# Minibinder mutations at the interface with a 4'-phosphopantetheinyl transferase domain

The target was a 4'-phosphopantetheinyl transferase domain-containing protein from Limnohabitans sp. Jir72.

Target sequence: MALDLECIDPAQEIVFQQFVDSDELQSIRSSLSGLTHLEQISLIWTCKEALGKVMGCGLTVPSDFLAVAGAEPSLCFEQPQGSVSGWRGLFRNCPQFSWYAWKLEDYWLTVVAPAQSRLIFISPSL

Starting binder sequence: FTVIIGLDKSAEKAVKDIEGEDSGVLYIDKDNFKNEKEKKIAKKVSKLLSSLLSSSGIYVVFS

In silico complex, binder last:
Amino acid sequence: MALDLECIDPAQEIVFQQFVDSDELQSIRSSLSGLTHLEQISLIWTCKEALGKVMGCGLTVPSDFLAVAGAEPSLCFEQPQGSVSGWRGLFRNCPQFSWYAWKLEDYWLTVVAPAQSRLIFISPSL
Amino acid sequence: FTVIIGLDKSAEKAVKDIEGEDSGVLYIDKDNFKNEKEKKIAKKVSKLLSSLLSSSGIYVVFS
Repeated sequence: MALDLECIDPAQEIVFQQFVDSDELQSIRSSLSGLTHLEQISLIWTCKEALGKVMGCGLTVPSDFLAVAGAEPSLCFEQPQGSVSGWRGLFRNCPQFSWYAWKLEDYWLTVVAPAQSRLIFISPSL
Repeated sequence: FTVIIGLDKSAEKAVKDIEGEDSGVLYIDKDNFKNEKEKKIAKKVSKLLSSLLSSSGIYVVFS
């Protein structure tokens, strides 16, 4: 399993776009329709970064090998201070893994772990 | 499989109390990243999550 952090950066839009094919973008678009194009391709990019860490190959393989496959919104925790939106999905060629992602302001926090994993956050003691 | 995500190093004791055979641990900690850009992002993300979580504790986010 691995974790990746990515800035949703307009200056990197062209770079992110080069790693995203139309079929994988379509596979996630309806579930992320409230997000901008930059937010969507940044998510796919960070999912591929995290999967590359899991496989120990980085982005040295063709990007379509690391392609995402589908997305669904997941209930995130809600707190009196606010809520965090989360999504999960699969990979086209690696069905044993899932991605799990949260959008925090201008950042993606992405985890790739075994499919059907339970995820928890631990905040430190006061 | 349980993925345990610690918001920073100060969560380490609480993580060890629940860590088991069918679990893995990831920390959002600037010291786990080598380049300065990633360290800056990790610091900001850890602060954003800490402000959204009301206090110390365990938060189930996917099940």

All structures and binding changes here were predicted by computer, not measured.

## The second helix and neighbouring loops

In step 1, once A11->F and L49->H were introduced into the binder, binding was expected to decrease relative to the reference, meaning the best design so far, here the starting one. L49, on the second helix, had rested against target L104 and F121. H49 left both and made a backbone hydrogen bond with target E78, while F11, on the first helix, added target S123 and P124. The binder shifted, and its I41 and V45 lost target L5. A polar ring probably suited this greasy surface poorly, though neither mutation was tested alone. Both were discarded.

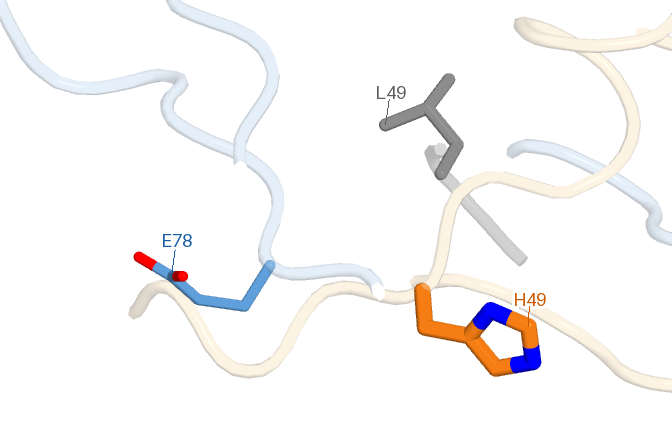
L49->H near target E78, with the old binder laid onto the new pose, the old side chain gray, the new one orange and the target blue. Dashes in these pictures mark polar contacts in a single prediction; the discussion ignores those that don't recur across predictions.

Step 2 brought L7->F, V25->I and I41->F, and predicted affinity was lowered. F7 touched target P124 but gave up L7's contact with target S123 and its backbone hydrogen bond to target I122. Position 25 still only grazed the target, and F41 kept isoleucine's partners, target L5 and Y107. The lost backbone bond was a plausible cause, and the reference stood.

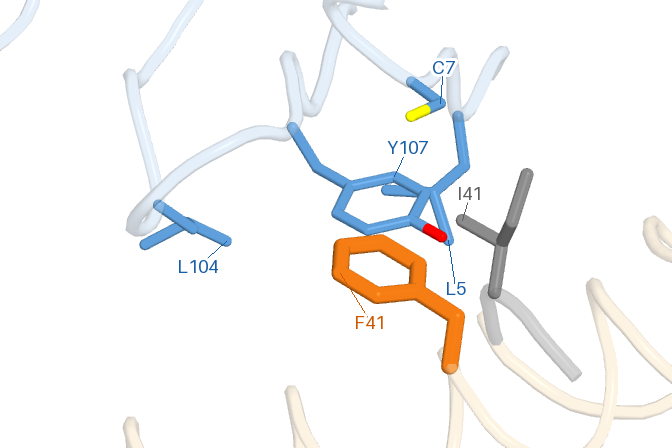
I41->F beside target L5, C7, L104 and Y107.

With G6->A, L49->I and I58->G in place at step 3, the binder was predicted to outbind the reference. I49 kept target L104 and F121 and added F77 and L109, suggesting that its branched shape fitted this hydrophobic patch well. In the loop after the second helix, G58 traded packing on target I120 for backbone hydrogen bonds to target S123, perhaps through glycine's flexibility. A6 hardly reached the target. The credit could not be divided, and all three mutations were carried forward.

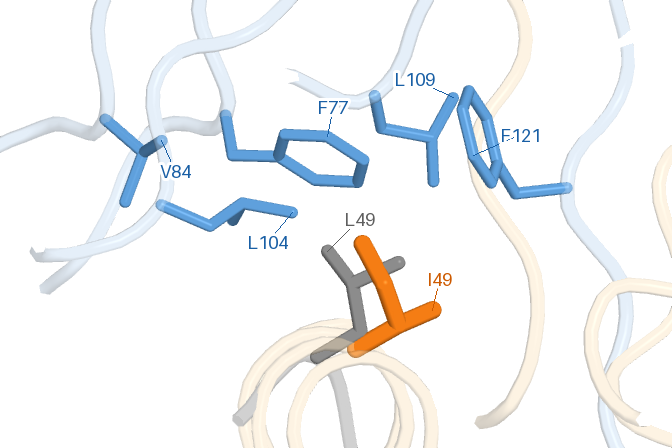
L49->I among target F77, V84, L104, L109 and F121.

## The strands and chain ends

When G24->S and S63->W were built in at step 4, the modelled binder became a far looser partner. Both gained contact, S24 with target M1 and the terminal W63 with target R118, but binder I49 lost target F77 and L109. Extra bulk at the edges may have disturbed more valuable central packing. Neither was kept.

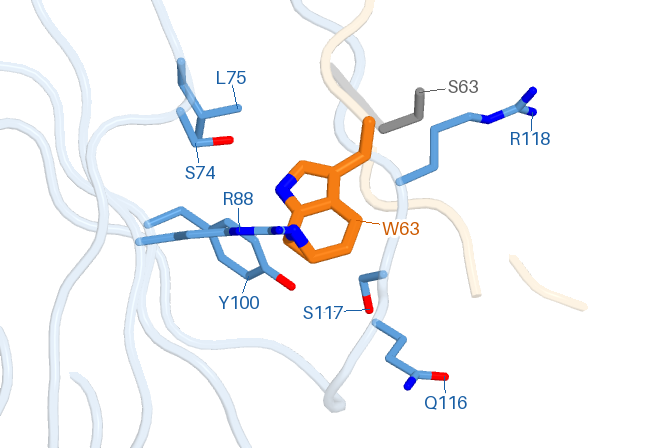
S63->W near target R88, Y100 and R118.

For step 5, F1->M and L26->I, the predicted outcome was a gain of affinity. The binder's new methionine did what phenylalanine had done, touching target M1 and P114 and pairing with the backbone of target R118. On the second strand, I26 kept target M1, A2 and L3 but lost V111. These contacts did not explain the gain. The pair entered the reference.

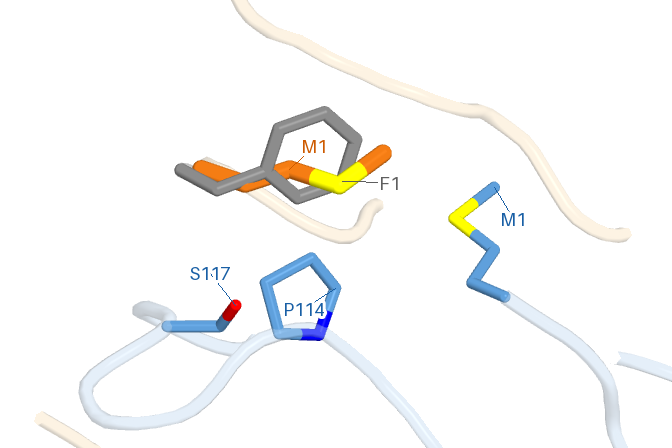
Binder F1->M beside target M1, P114 and S117.

Step 6 set I28->T, V60->A and F62->I against that reference, and the variant was computed to bind far more weakly. By now F62, on the third strand, lay in a pocket of target L75, C76, F77, W102 and F121. The smaller I62 lost C76 and F77, and the more polar T28 drew back from target L3. A60 preserved valine's contacts, so thinner packing at 28 or 62 seemed the likelier cause. All were dropped.

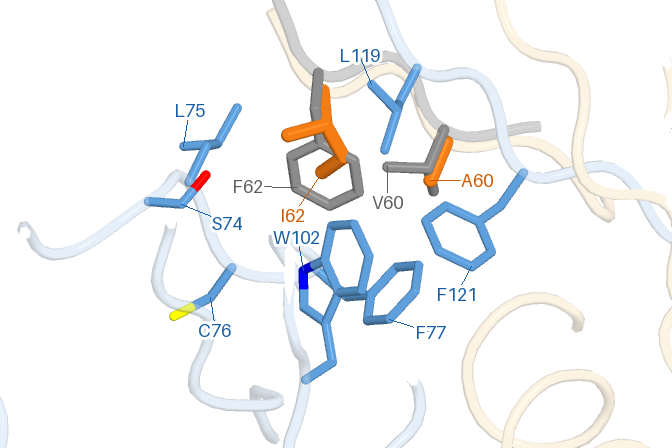
F62->I and V60->A with target L75, C76, F77, W102 and F121.

Once step 7 introduced A14->M, I18->V and F62->Y, binding was expected to fall sharply. Y62 kept the pocket contacts and added hydrogen bonds to the backbone of target C76 and F77. On the first helix, M14 added target P124 while V18 lost target I120. Elsewhere, binder I5, F33 and I49 each lost a hydrophobic partner. The new bonds may not have repaid those losses or the cost of burying a hydroxyl. The reference was unchanged.

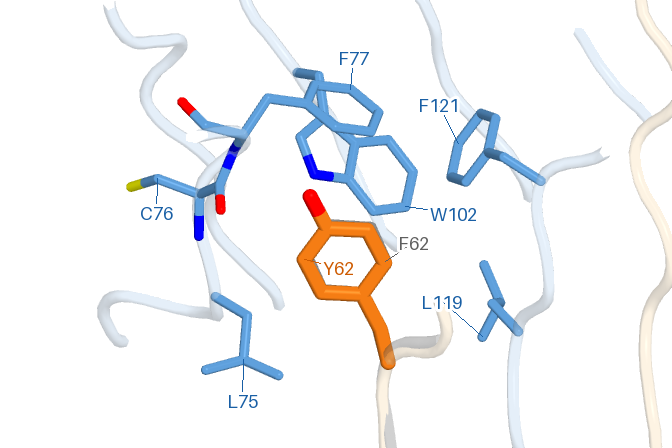
F62->Y among target L75, C76, F77, W102 and F121.

## The helices and the third strand

Step 8 combined D22->Y and L52->A, and predicted affinity was greatly lowered. Loop position 22 had no lasting target contact in either form. L52, on the second helix, had covered target F77, Q79 and V84; alanine lost V84 and a hydrogen bond from its backbone to Q79. Leucine's reach probably mattered, although binder F33 also came away from target L3 and L5. Neither mutation was retained.

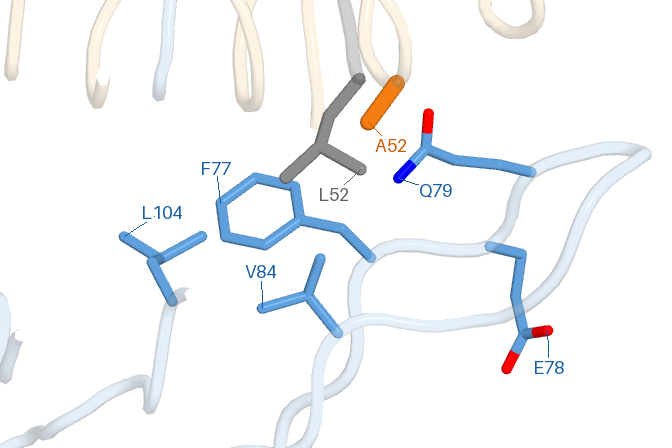
L52->A facing target F77, Q79 and V84.

With I18->V and V60->A in place at step 9, the binder was predicted to roughly match the reference, which was kept. V18 loosened its hold on target I120, while A60 still touched target F77 and paired with the backbone of target F121. Trimming both side chains seemed tolerable, which pointed to the other mutations as the trouble in steps 6 and 7.

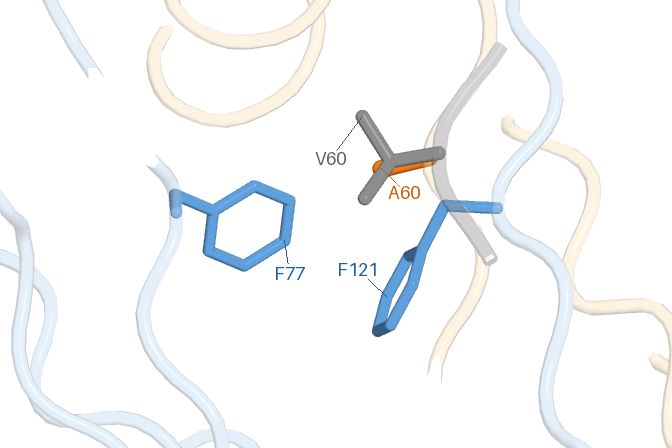
V60->A beside target F77 and F121.

When step 10 built in I18->T, E38->Q and F62->L, the target had a much looser predicted partner. T18 moved from target I120 to I122. Neutral Q38, on the second helix, escaped a like charge at target D4 but gave up a salt bridge with target K53. L62 lost target C76 and F77, as isoleucine had, suggesting that an aliphatic chain could not span the pocket like a flat ring. The set was discarded.

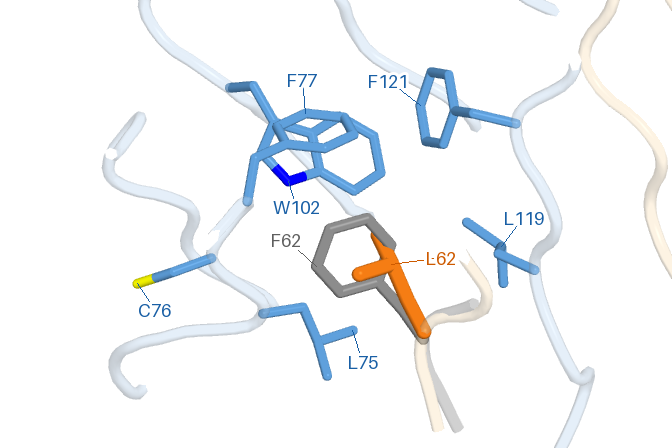
F62->L with target L75, C76, F77, W102 and L119.

For step 11, I28->L, G58->I and F62->Y, the predicted outcome was a loss of affinity. L28 added target L109, but I58 forfeited glycine's hydrogen bonds to target S123. Y62 lay against target L75, Y100 and L119, away from W102 and F121. A bulky loop residue may have changed how the following strand sat. None was carried forward.

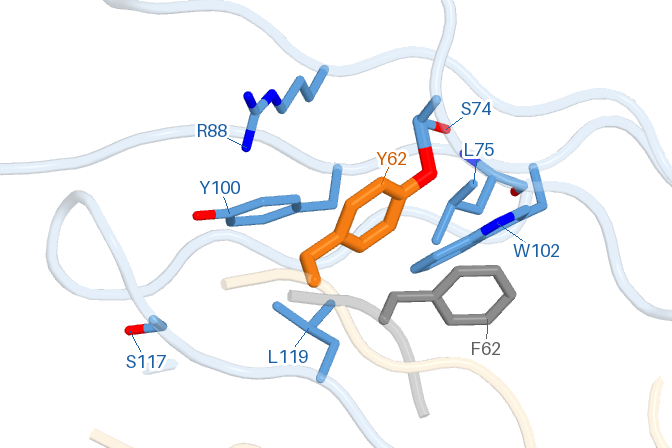
F62->Y near target L75, Y100, W102 and L119.

Step 12 compared Y59->K and F62->I with the reference, and the variant was computed to bind more weakly. On the third strand, Y59 had covered target I120 and I122, whereas the slender, charged lysine reached only I120. I62 lost target L75, C76 and F77 while gaining packing on L119. Removing either ring could have cost hydrophobic burial, and the reference stayed.

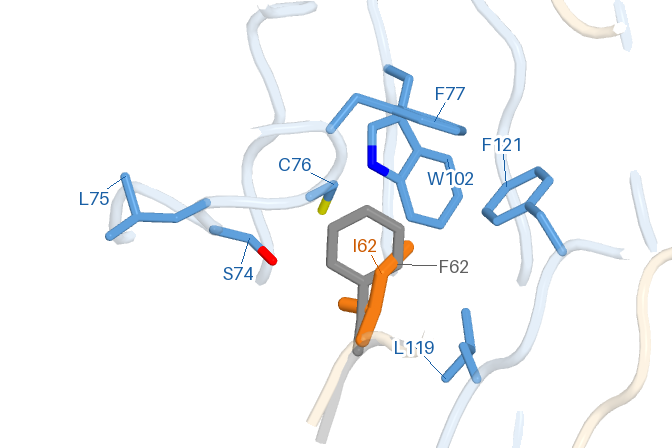
F62->I among target L75, F77, W102, L119 and F121.

## The second strand and connecting loops

Once L7->A and I26->L were made at step 13, binding was expected to increase. A7 shed its packing on target S123 but, unlike F7 earlier, preserved the backbone bond to target I122. Restoring L26 recovered target V111, while binder I28 gained target L109 and binder A11 gained target S123. These gains may have outweighed binder F33's loss of target L3 and L5. Both mutations joined the reference, their separate effects unknown.

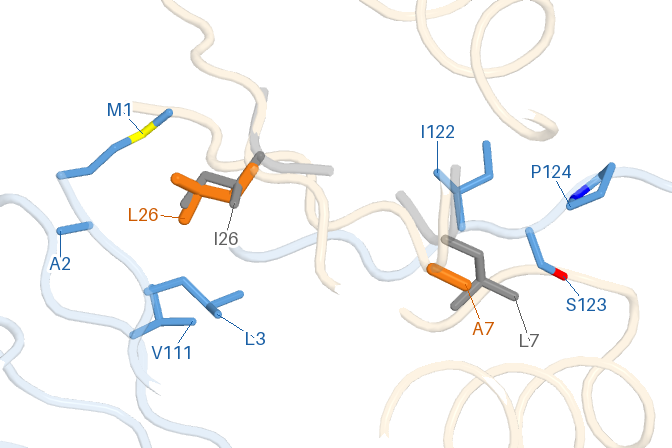
I26->L and L7->A with target M1, A2, L3, V111, I122 and S123.

Step 14 applied I28->L, G58->I and F62->Y to the new reference, and predicted affinity was greatly lowered. L28 added target L3, but I58 again lost the backbone pairing with target S123. Y62 left its pocket for target Y100 and R88, hydrogen bonding to the latter, and binder I49 lost target F77 and L109. The trio had now fared poorly in two backgrounds and was dropped again.

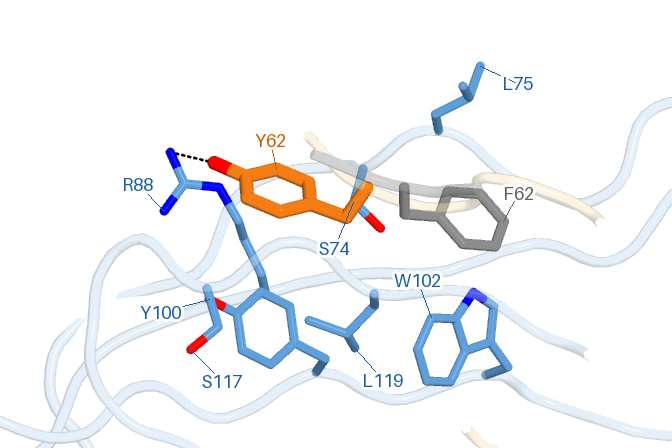
F62->Y near target R88, Y100 and L119.

## The faces of the two helices

With S10->F, I41->D and L52->N in place at step 15, the binder was predicted to fall far short of the reference. F10 touched target P124 as serine had. D41 gained a hydrogen bond to target Y107 but lost target L5, and N52 kept target Q79 but lost F77 and V84. Polar groups probably made poor substitutes on the second helix's hydrophobic face. None was kept.

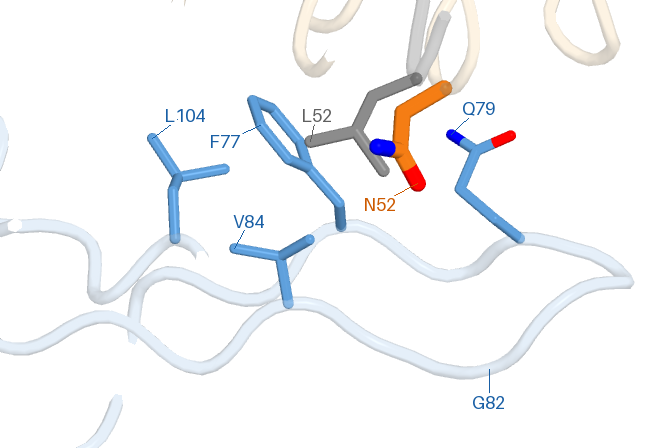
L52->N facing target F77, Q79 and V84.

When A14->Q, I41->M and F62->Y were built in at step 16, the modelled binder became a looser partner. Q14 lost alanine's close fit against target I122, while M41 reached further, to target E6 and C7. Y62 lost target C76 and F77 but stayed against W102 and F121, hinting that its displacement in steps 11 and 14 had depended on the accompanying mutations. Lost packing at 14 or 62 could explain the result, and the reference held.

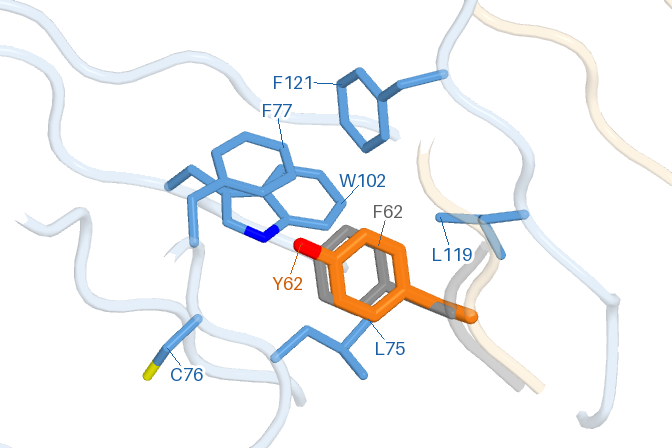
F62->Y with target L75, W102, L119 and F121.

For step 17, A6->Y and L52->H, the predicted outcome was a large loss of affinity. On the first strand, Y6 met target I122, while binder A14 lost that residue and binder I5 lost target V111. H52 retained target F77 and V84 but lost its packing and hydrogen bond with Q79. Crowding at 6 and a poor fit at 52 were both plausible, and neither mutation was retained.

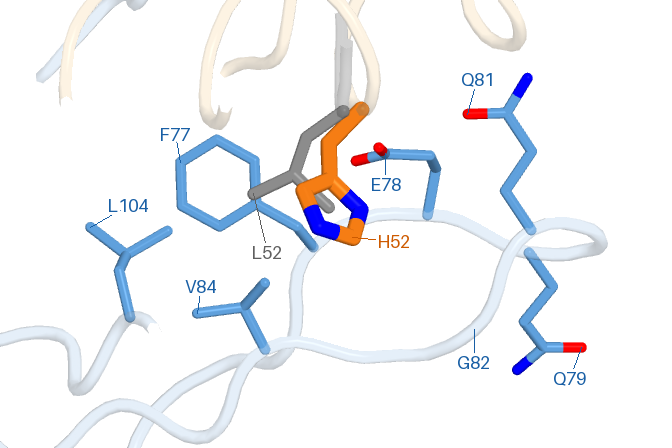
L52->H near target F77, Q79 and V84.

Step 18 set I18->Y and L53->Y against the reference, and the variant was computed to bind far more weakly. Y18 switched from target I120 to I122, and Y53 exchanged target I122 for F77. Binder A7 lost its backbone bond to target I122, and binder A11 and A14 lost packing nearby. The large rings may have pried this region apart. Both were discarded.

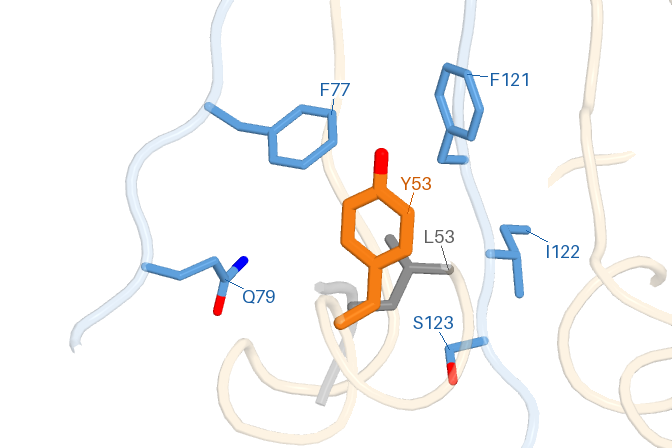
L53->Y among target F77, F121, I122 and S123.

## The whole interface

The best design was the reference from step 13, predicted to bind far better than the start, with a confidently modelled interface. It carried F1->M, G6->A, L7->A, L49->I and I58->G, position 26 having returned to leucine.

Final binder sequence: MTVIIAADKSAEKAVKDIEGEDSGVLYIDKDNFKNEKEKKIAKKVSKLISSLLSSSGGYVVFS

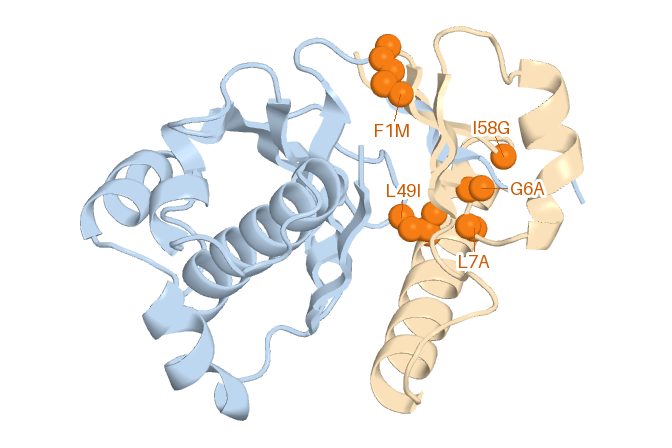
The final complex, with the target pale blue, the binder pale orange and side chains that differ from the start as orange spheres.

The predictions favored a binder that paired its backbone with target R118 through S123, using positions 1, 3, 5 and 7 along one edge and 58, 60 and 62 along the other. Small loop residues, alanine at 7 and glycine at 58, suited that arrangement.

Around this pairing, they favored hydrophobic side chains of matching size: leucine at 26 against target L3 and V111, isoleucine at 41 against target L5 and Y107, isoleucine at 49 among target F77, L104, L109 and F121, and leucines at 52 and 53. At 62 they favored phenylalanine, reaching across target L75, C76, F77, W102 and F121.

Every variant that replaced L52 or F62 was predicted to bind worse, though always alongside other mutations. The predictions also disfavored variants with polar residues at 41 or 49, isoleucine back at 58, or new aromatic bulk at 6, 7, 18, 53 or 63. An added contact seemed to be of little use when it came at the expense of backbone pairing or central hydrophobic packing.